Designing a minibinder against a bacterial Aha1-like domain

A binder at this site must cover greasy side chains and proline rings while accommodating the acidic and basic groups scattered among them. Burying nonpolar surface is generally favorable, but stripping water from a polar group is costly unless a new partner replaces it. The site spans helix, strand and loop on the Activator of Hsp90 ATPase homologue 1/2-like C-terminal domain-containing protein from Pseudomonadota.

Target sequence: MSMTDDRTLRTSRTLAFSPNEIYSAFASADLLTAWWGPEGFTNTFEVFEFTAGGCWKFIMHSPDGIDYPNESFFEDLVPNSKIVIHHDCPPNFKLTIRLIPEGDGTYLTWEQVFENAETAQAVKARAGSANEQNIDRLIKVLNESVSA

The starting design has 91 residues and three helices: DDDDDDDDAVEEVESSLRILRYLLIFPDDEGDFEVILRYLLKAARALIKLSSHHHHNHQIHKYIQQLSYYIRIFLKLRRNYDKRKEKKKKK

Computed backbone of the complex, before any changes:
Amino acid sequence: MSMTDDRTLRTSRTLAFSPNEIYSAFASADLLTAWWGPEGFTNTFEVFEFTAGGCWKFIMHSPDGIDYPNESFFEDLVPNSKIVIHHDCPPNFKLTIRLIPEGDGTYLTWEQVFENAETAQAVKARAGSANEQNIDRLIKVLNESVSA
Amino acid sequence: DDDDDDDDAVEEVESSLRILRYLLIFPDDEGDFEVILRYLLKAARALIKLSSHHHHNHQIHKYIQQLSYYIRIFLKLRRNYDKRKEKKKKK
């Protein structure tokens, strides 16, 4: 985590799903493909190695027919507790998701740290909106896949 | 040539192109398109400066190609956005 907030975007949600249910939505290629990205995006996974240090290569397909290759890796994985994704293509950022038990549900935190403040400031509004849409899609796929 | 201005211009091109890759993903309103246009212009101005000072530059050619690609994406996204706005106005 950066010592300065000027590189970091944060959001959080209280979800009515257990930490295990949420973690499973990251661990399953079928589920992750369905919910990753802002609204309207689809994905094609080329490599998906869900283990600490594992490679994650995929293509994001926009609703306007534009393809965005993505190269990432799972920097750290703590089962049912923490997922750390390193976005290893420009603009570089680290995404840390923490799953904190809260009753029968989860307090999820979503922390995105960019490589510099100029990038973070420039993309802040769109990245913030994208992160909210991505969490909405996570909730949707969990509702469809598991009994609430 | 050994002026720090060229290093600043290279950094401005590279920074702008990195930011543009993210901003072009899904612009949603007029403000988003205005920000994208601002970064397209920043990259273009820096490239014009670099092009006037360098005569053997494969890297500048690569920057121009990448900027041209982003301009094409911007225009496609702008056209699609304008079509959606026009349909909503006719309702």

Every structure and effect on binding described here is computed from a prediction, not measured. Each variant is made from, and compared with, the working design, the best one so far. Substitutions are always in the binder.

1. Phe26Val is predicted to be deleterious and is set aside. From the loop after helix 1, the phenylalanine ring reaches target Pro38, Phe41, Arg126 and Ala130. Valine keeps the backbone hydrogen bond to Arg126, but its side chain meets only Pro38, so lost nonpolar contact is a plausible cost.

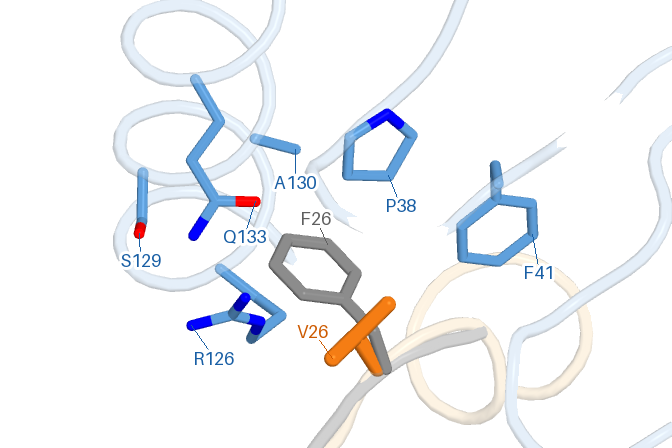
Phe26Val near target Pro38, Phe41, Arg126 and Ala130, with the old side chain gray, the new one orange and target residues blue. Dashes in these pictures mark polar contacts in a single prediction; the description keeps to bonds found in a majority of the models.

2. Ile25Lys with Phe26Val comes out ahead in the prediction and becomes the working design. At the end of helix 1, lysine lies against target Phe41 and Tyr68, as isoleucine did, while Val26 touches target Pro38 and Arg126. Since valine alone fell behind, the gain points to lysine, at least in this pairing. Its methylene chain can cover aromatic rings while leaving the amine exposed, although the contacts do not establish why it does better. Binder Glu11 also comes near the like charge of target Glu118.

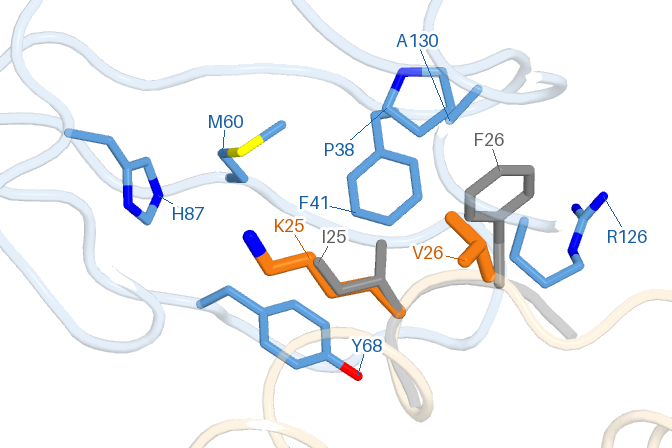
Ile25Lys and Phe26Val with target Pro38, Phe41, Tyr68 and Arg126.

3. Arg21Trp with Asn80Leu is strongly disfavored by the calculation and is dropped. In the working design, Arg21 in helix 1 hydrogen-bonds to the backbone of target Pro69 and Pro90, and Asn80 in helix 3 to target Asp64. The variant cannot be placed reliably on the target, and this result cannot divide the blame between the substitutions.

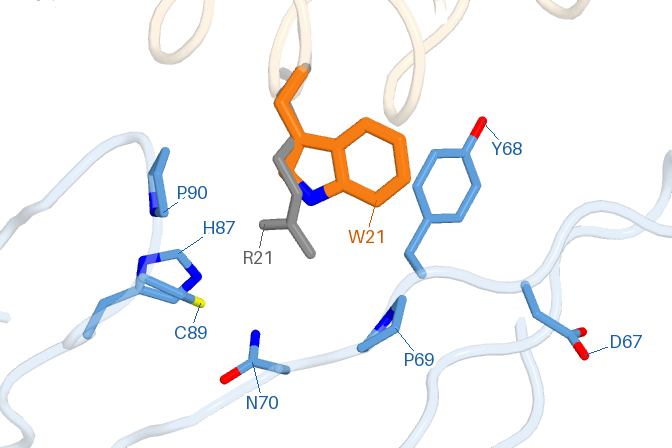
Arg21Trp near target Tyr68, Pro69 and Pro90.

4. Leu23Tyr with Tyr39Asp falls far behind in the prediction and is discarded. Leu23 in helix 1 normally rests against target Val123, and Tyr39 in helix 2 against target Ala122. The variant's binding geometry is too uncertain to interpret. Crowding at the first position or a charge against nonpolar surface at the second could be responsible.

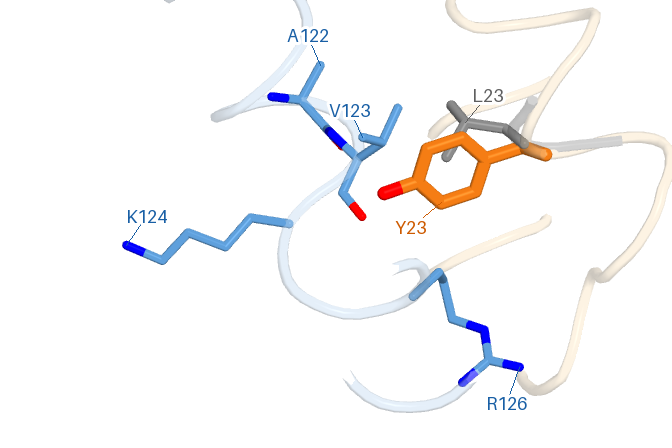
Leu23Tyr, laid onto the earlier design's pose, beside target Ala122, Val123 and Arg126.

5. Lys90Asn is predicted to be neutral, so the working design stands. Neither side chain makes lasting contact with the target from the far end of helix 3.

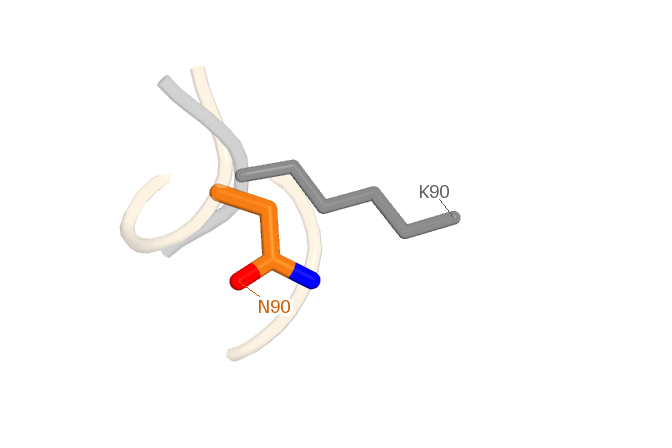
Lys90Asn, with no target residue close enough to draw.

6. With Val26Tyr, predicted affinity decreases, and valine stays. Tyrosine adds target Phe41 and Ala130 to valine's partners, while binder Ile19 gains contact with target Glu118 and binder Tyr22 with target Phe114. The contacts do not explain the decline. Read beside variant 1, this shows that filling more space here does not guarantee a gain; the hydroxyl or the neighboring Lys25 may matter.

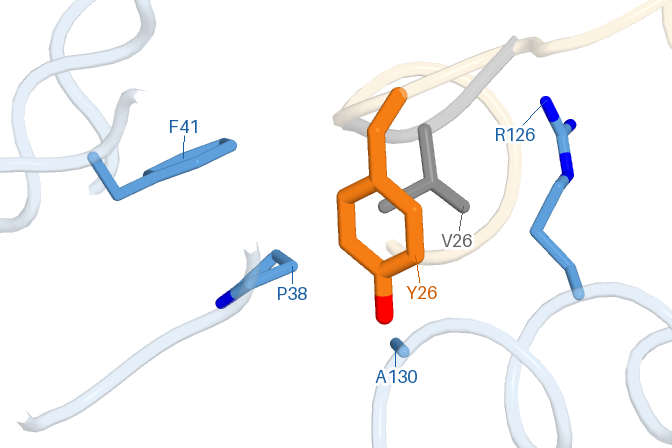
Val26Tyr among target Pro38, Phe41, Arg126 and Ala130.

7. Lys76Asn underperforms severely in silico and is rejected. Lysine extends from helix 3 to hydrogen-bond with the backbone of target Asp64, whereas the shorter asparagine only grazes that residue. Binder Asp32 also loses its salt bridge to target Arg126, suggesting that the lysine helps position the wider interface.

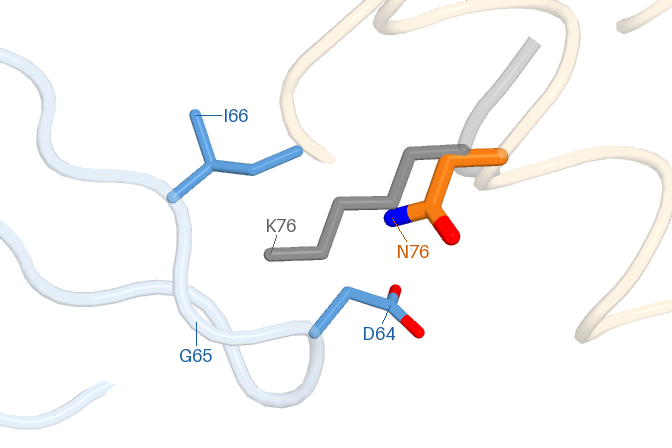
Lys76Asn beside target Asp64, Gly65 and Ile66.

8. Arg18Gly is predicted to be beneficial and is carried forward. This helix 1 arginine lay against target Pro90 and formed a salt bridge with target Glu115; glycine only brushes target Pro90 and Pro91. Elsewhere, binder Lys42 pairs with target Glu118, binder Glu11 no longer sits near that acid, and binder Leu23 reaches target Arg126, although Val26 loses its backbone hydrogen bond. Removing bulk may let the binder settle into a better arrangement of charges.

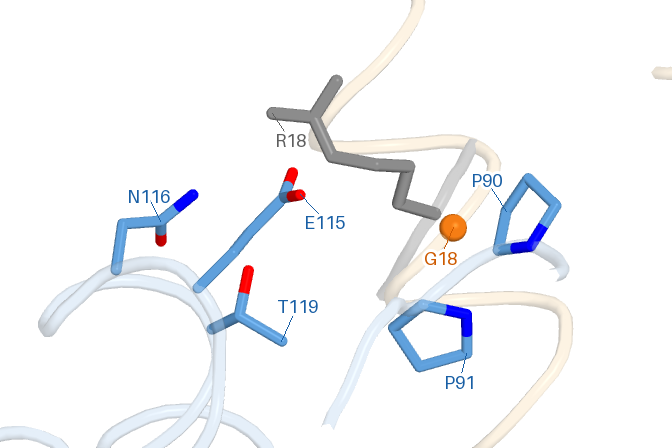
Arg18Gly near target Pro90, Pro91 and Glu115.

9. Asp1Ser with Lys90Asn leaves predicted affinity essentially unchanged and is not adopted. The positions lie at opposite ends of the binder chain, and neither engages the target steadily before or after.

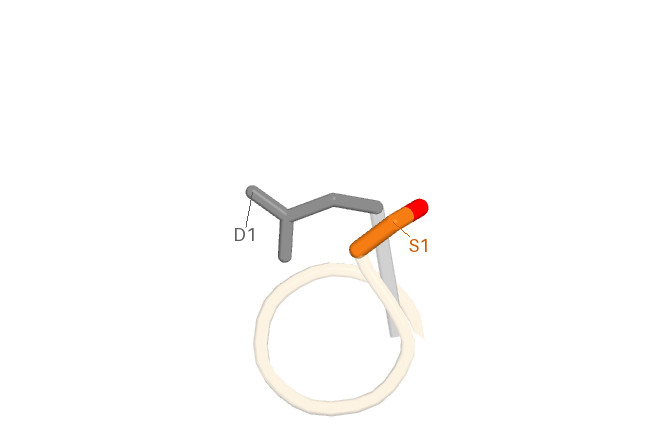
Asp1Ser, with no target residue near enough to show.

10. Asn80Leu comes out behind in the prediction, so asparagine remains. Leucine still touches target Asp64 but cannot hydrogen-bond to it, and a hydrocarbon is probably a poor neighbor for that carboxylate. Binder Val26 regains its backbone bond to target Arg126, while binder Tyr22 loses contact with that arginine.

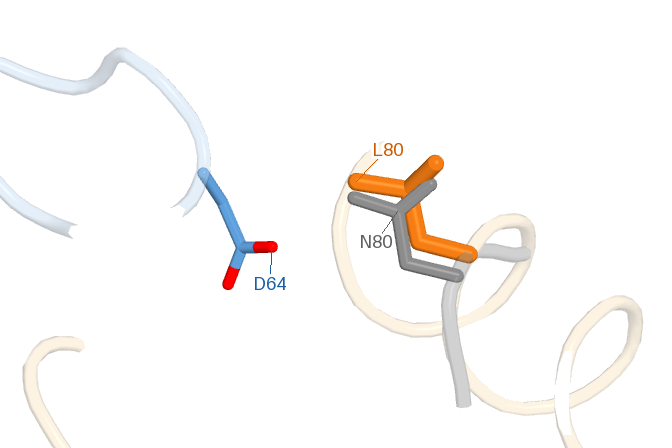
Asn80Leu next to target Asp64.

11. Leu24Phe with Lys25Arg is predicted to be highly deleterious and is abandoned. The backbone of Leu24 hydrogen-bonded to target Tyr68, but phenylalanine makes only glancing contact with target Ile66 and Tyr68. Arg25 keeps target Phe41 while exchanging Tyr68 for Pro38. Farther back along helix 1, Ser15 switches its hydrogen bond from target Glu118 to Thr119. The larger pair may displace the helix, though neither substitution is tested alone.

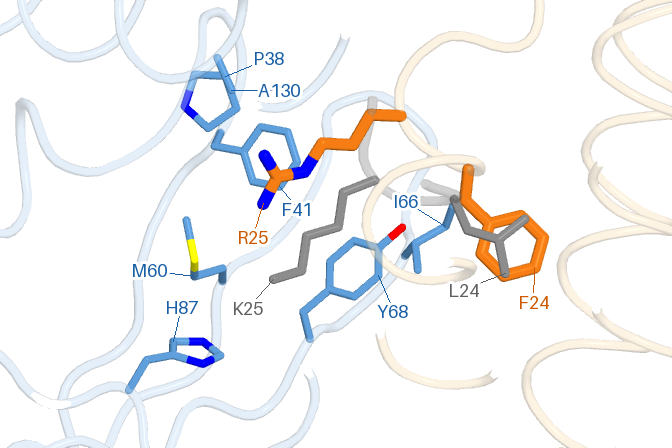
Leu24Phe and Lys25Arg with target Pro38, Phe41, Ile66 and Tyr68.

12. Ser15Thr with Tyr22Phe outperforms the working design in silico and replaces it. Both lie in helix 1. Threonine sits against target Glu118 in place of serine's hydrogen bond, and phenylalanine keeps tyrosine's partners, target Pro91, Val123, Arg126 and Ala127. Shedding a hydroxyl may suit this largely nonpolar pocket, but the gain cannot be assigned to either substitution. It comes despite the loss of binder Leu24's backbone bond to target Tyr68.

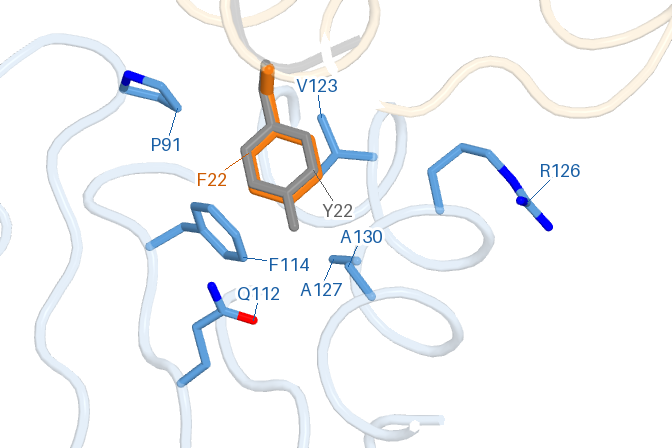
Tyr22Phe among target Pro91, Val123, Arg126 and Ala127.

13. For Arg21Trp with Asp28Glu, predicted affinity decreases sharply, and the pair is not kept. Tryptophan contacts target His87, Pro91 and Phe93 but gives up arginine's hydrogen bonds to the target backbone. In the loop before helix 2, glutamate preserves aspartate's salt bridge with target Arg126, which directs suspicion toward position 21.

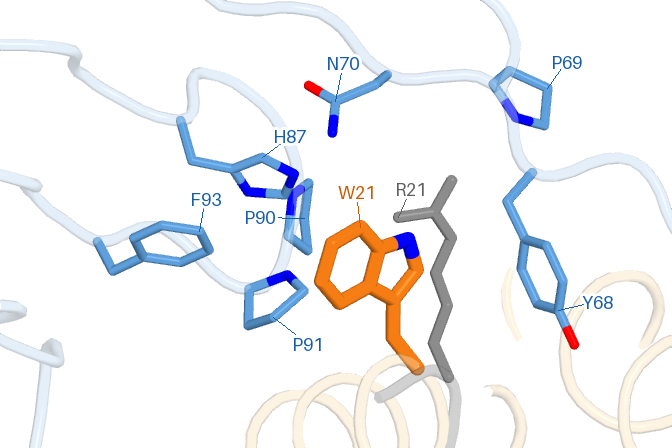
Arg21Trp near target His87, Pro91 and Phe93.

14. Arg21Trp alone is heavily disfavored by the calculation, and arginine stays. The indole lies against target His87 and Pro91 without bonding to the backbone of Pro69 or Pro90. Binder Leu23 loses contact with target Val123, and binder Val26 with target Pro38 and Arg126. New contacts, including binder Phe22 with target Phe93, do not compensate. Arginine's long, flexible hydrogen-bond donor appears to suit the backbone carbonyls far better than a rigid ring does.

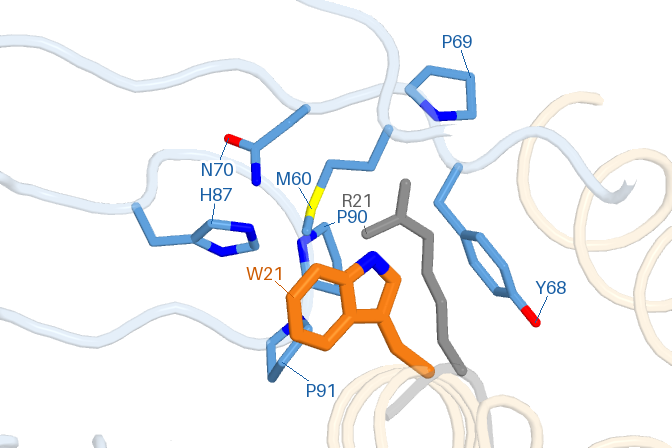
Arg21Trp with target Pro69, His87, Pro90 and Pro91.

15. Glu14Arg with Asp28Glu is neutral in the prediction and is not retained. Position 14 in helix 1, previously without a steady partner, forms a salt bridge to target Glu115. Glu28 keeps the bridge to target Arg126 and adds a hydrogen bond to target Ser129. Such polar contacts may gain little over the interactions with water that they replace.

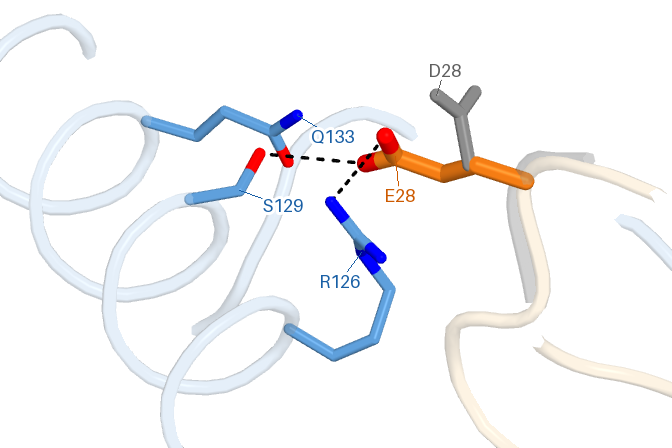
Asp28Glu beside target Arg126, Ser129 and Gln133.

16. Arg21Trp with Gly31Asp comes out far behind in the prediction and is discarded. Position 31 in helix 2 has no lasting target contact in either form. Tryptophan again trades the backbone hydrogen bonds for contact with target His87 and Pro91, and variant 14 shows that this substitution suffices for a loss of this size.

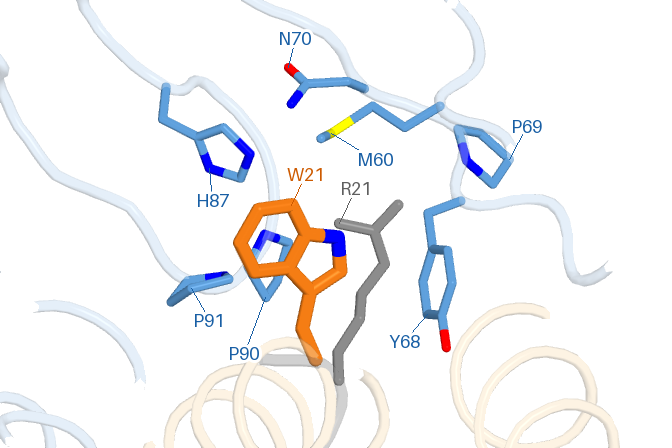
Arg21Trp near target Pro69, His87, Pro90 and Pro91.

17. Asp28Glu with Arg72Glu performs about equally in silico, leaving the working design as it is. Glu28 again reaches target Arg126 and Ser129. The charge reversal in helix 3 falls at a position with no persistent target partner, which probably explains why it is tolerated.

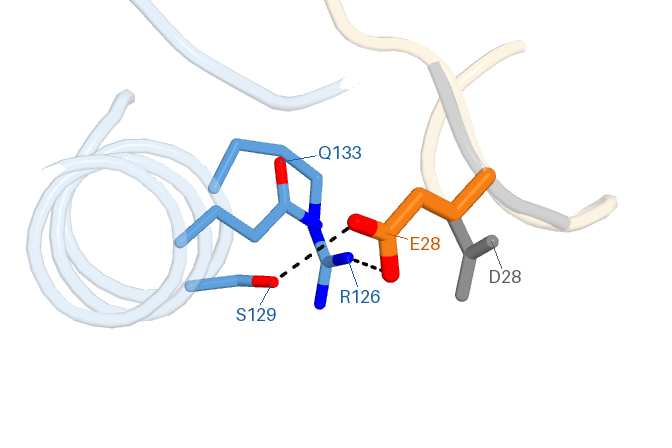
Asp28Glu with target Arg126, Ser129 and Gln133.

18. Val35Phe makes no appreciable difference to predicted affinity and is left out. The ring extends from helix 2 to target Ala122, which valine did not steadily reach, and binder Arg84 gains a salt bridge to target Asp64. Binder Ile19 and Tyr39 already touch that alanine, perhaps leaving little surface to bury.

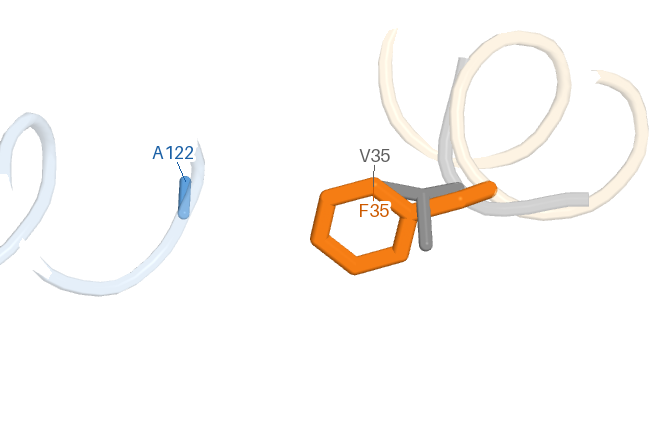
Val35Phe beside target Ala122.

19. Asp7Ala is predicted to be neutral and is not taken up. Neither residue at this early position in helix 1 holds a contact with the target.

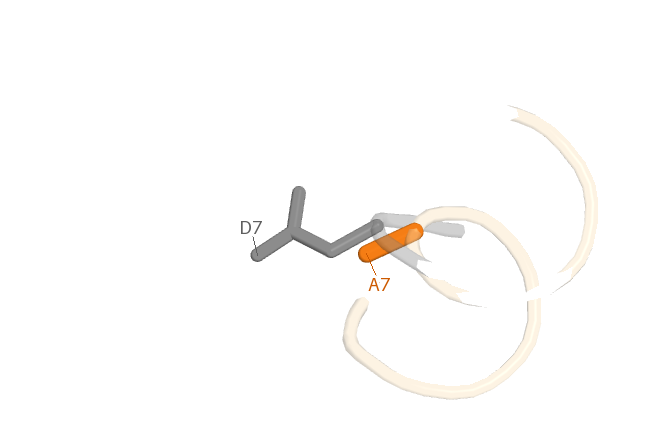
Asp7Ala, with no target residue within drawing range.

The best design overall is variant 12, which carries Ser15Thr, Arg18Gly, Tyr22Phe, Ile25Lys and Phe26Val. It comes out far ahead of the starting design in the prediction, and its interface is modelled with confidence.

Final sequence: DDDDDDDDAVEEVETSLGILRFLLKVPDDEGDFEVILRYLLKAARALIKLSSHHHHNHQIHKYIQQLSYYIRIFLKLRRNYDKRKEKKKKK

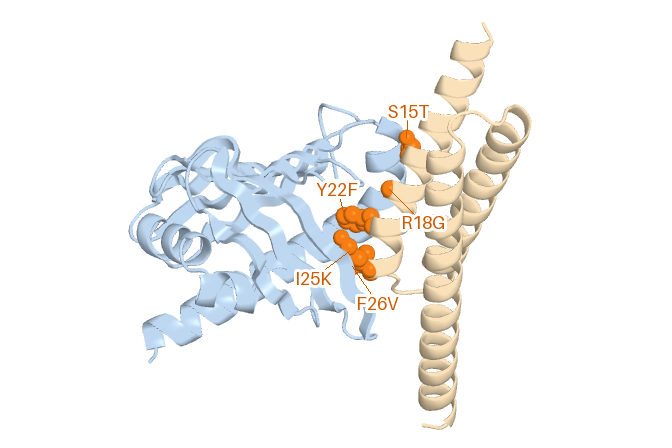
The final complex, with the target pale blue, the binder pale orange and side chains that differ from the start as orange spheres.

The predictions favor a nonpolar face on binder helix 1, with Ile19, Phe22 and Leu23 covering the target helix from Glu118 to Ala127, supported by Tyr39 from helix 2. They favor threonine at 15 together with phenylalanine at 22, glycine over arginine at 18, and Lys25 across target Phe41 and Tyr68, paired with a compact Val26. In helix 3, Ile73 and Leu77 cover target Ile66, though neither was varied.

Around this face, the calculation favors hydrogen-bond donors with the right reach: Arg21 for the backbone of target Pro69 and Pro90, and Lys76 and Asn80 for target Asp64. Binder Asp32 and either acid at 28 meet target Arg126, while binder Lys42 meets target Glu118. The substitutions to avoid are tryptophan at 21, asparagine at 76, leucine at 80, tyrosine at 26, valine at 26 with Ile25 still in place, and the pairs Leu23Tyr with Tyr39Asp and Leu24Phe with Lys25Arg. Extra contacts at the rim and changes near the chain ends bring no clear predicted benefit.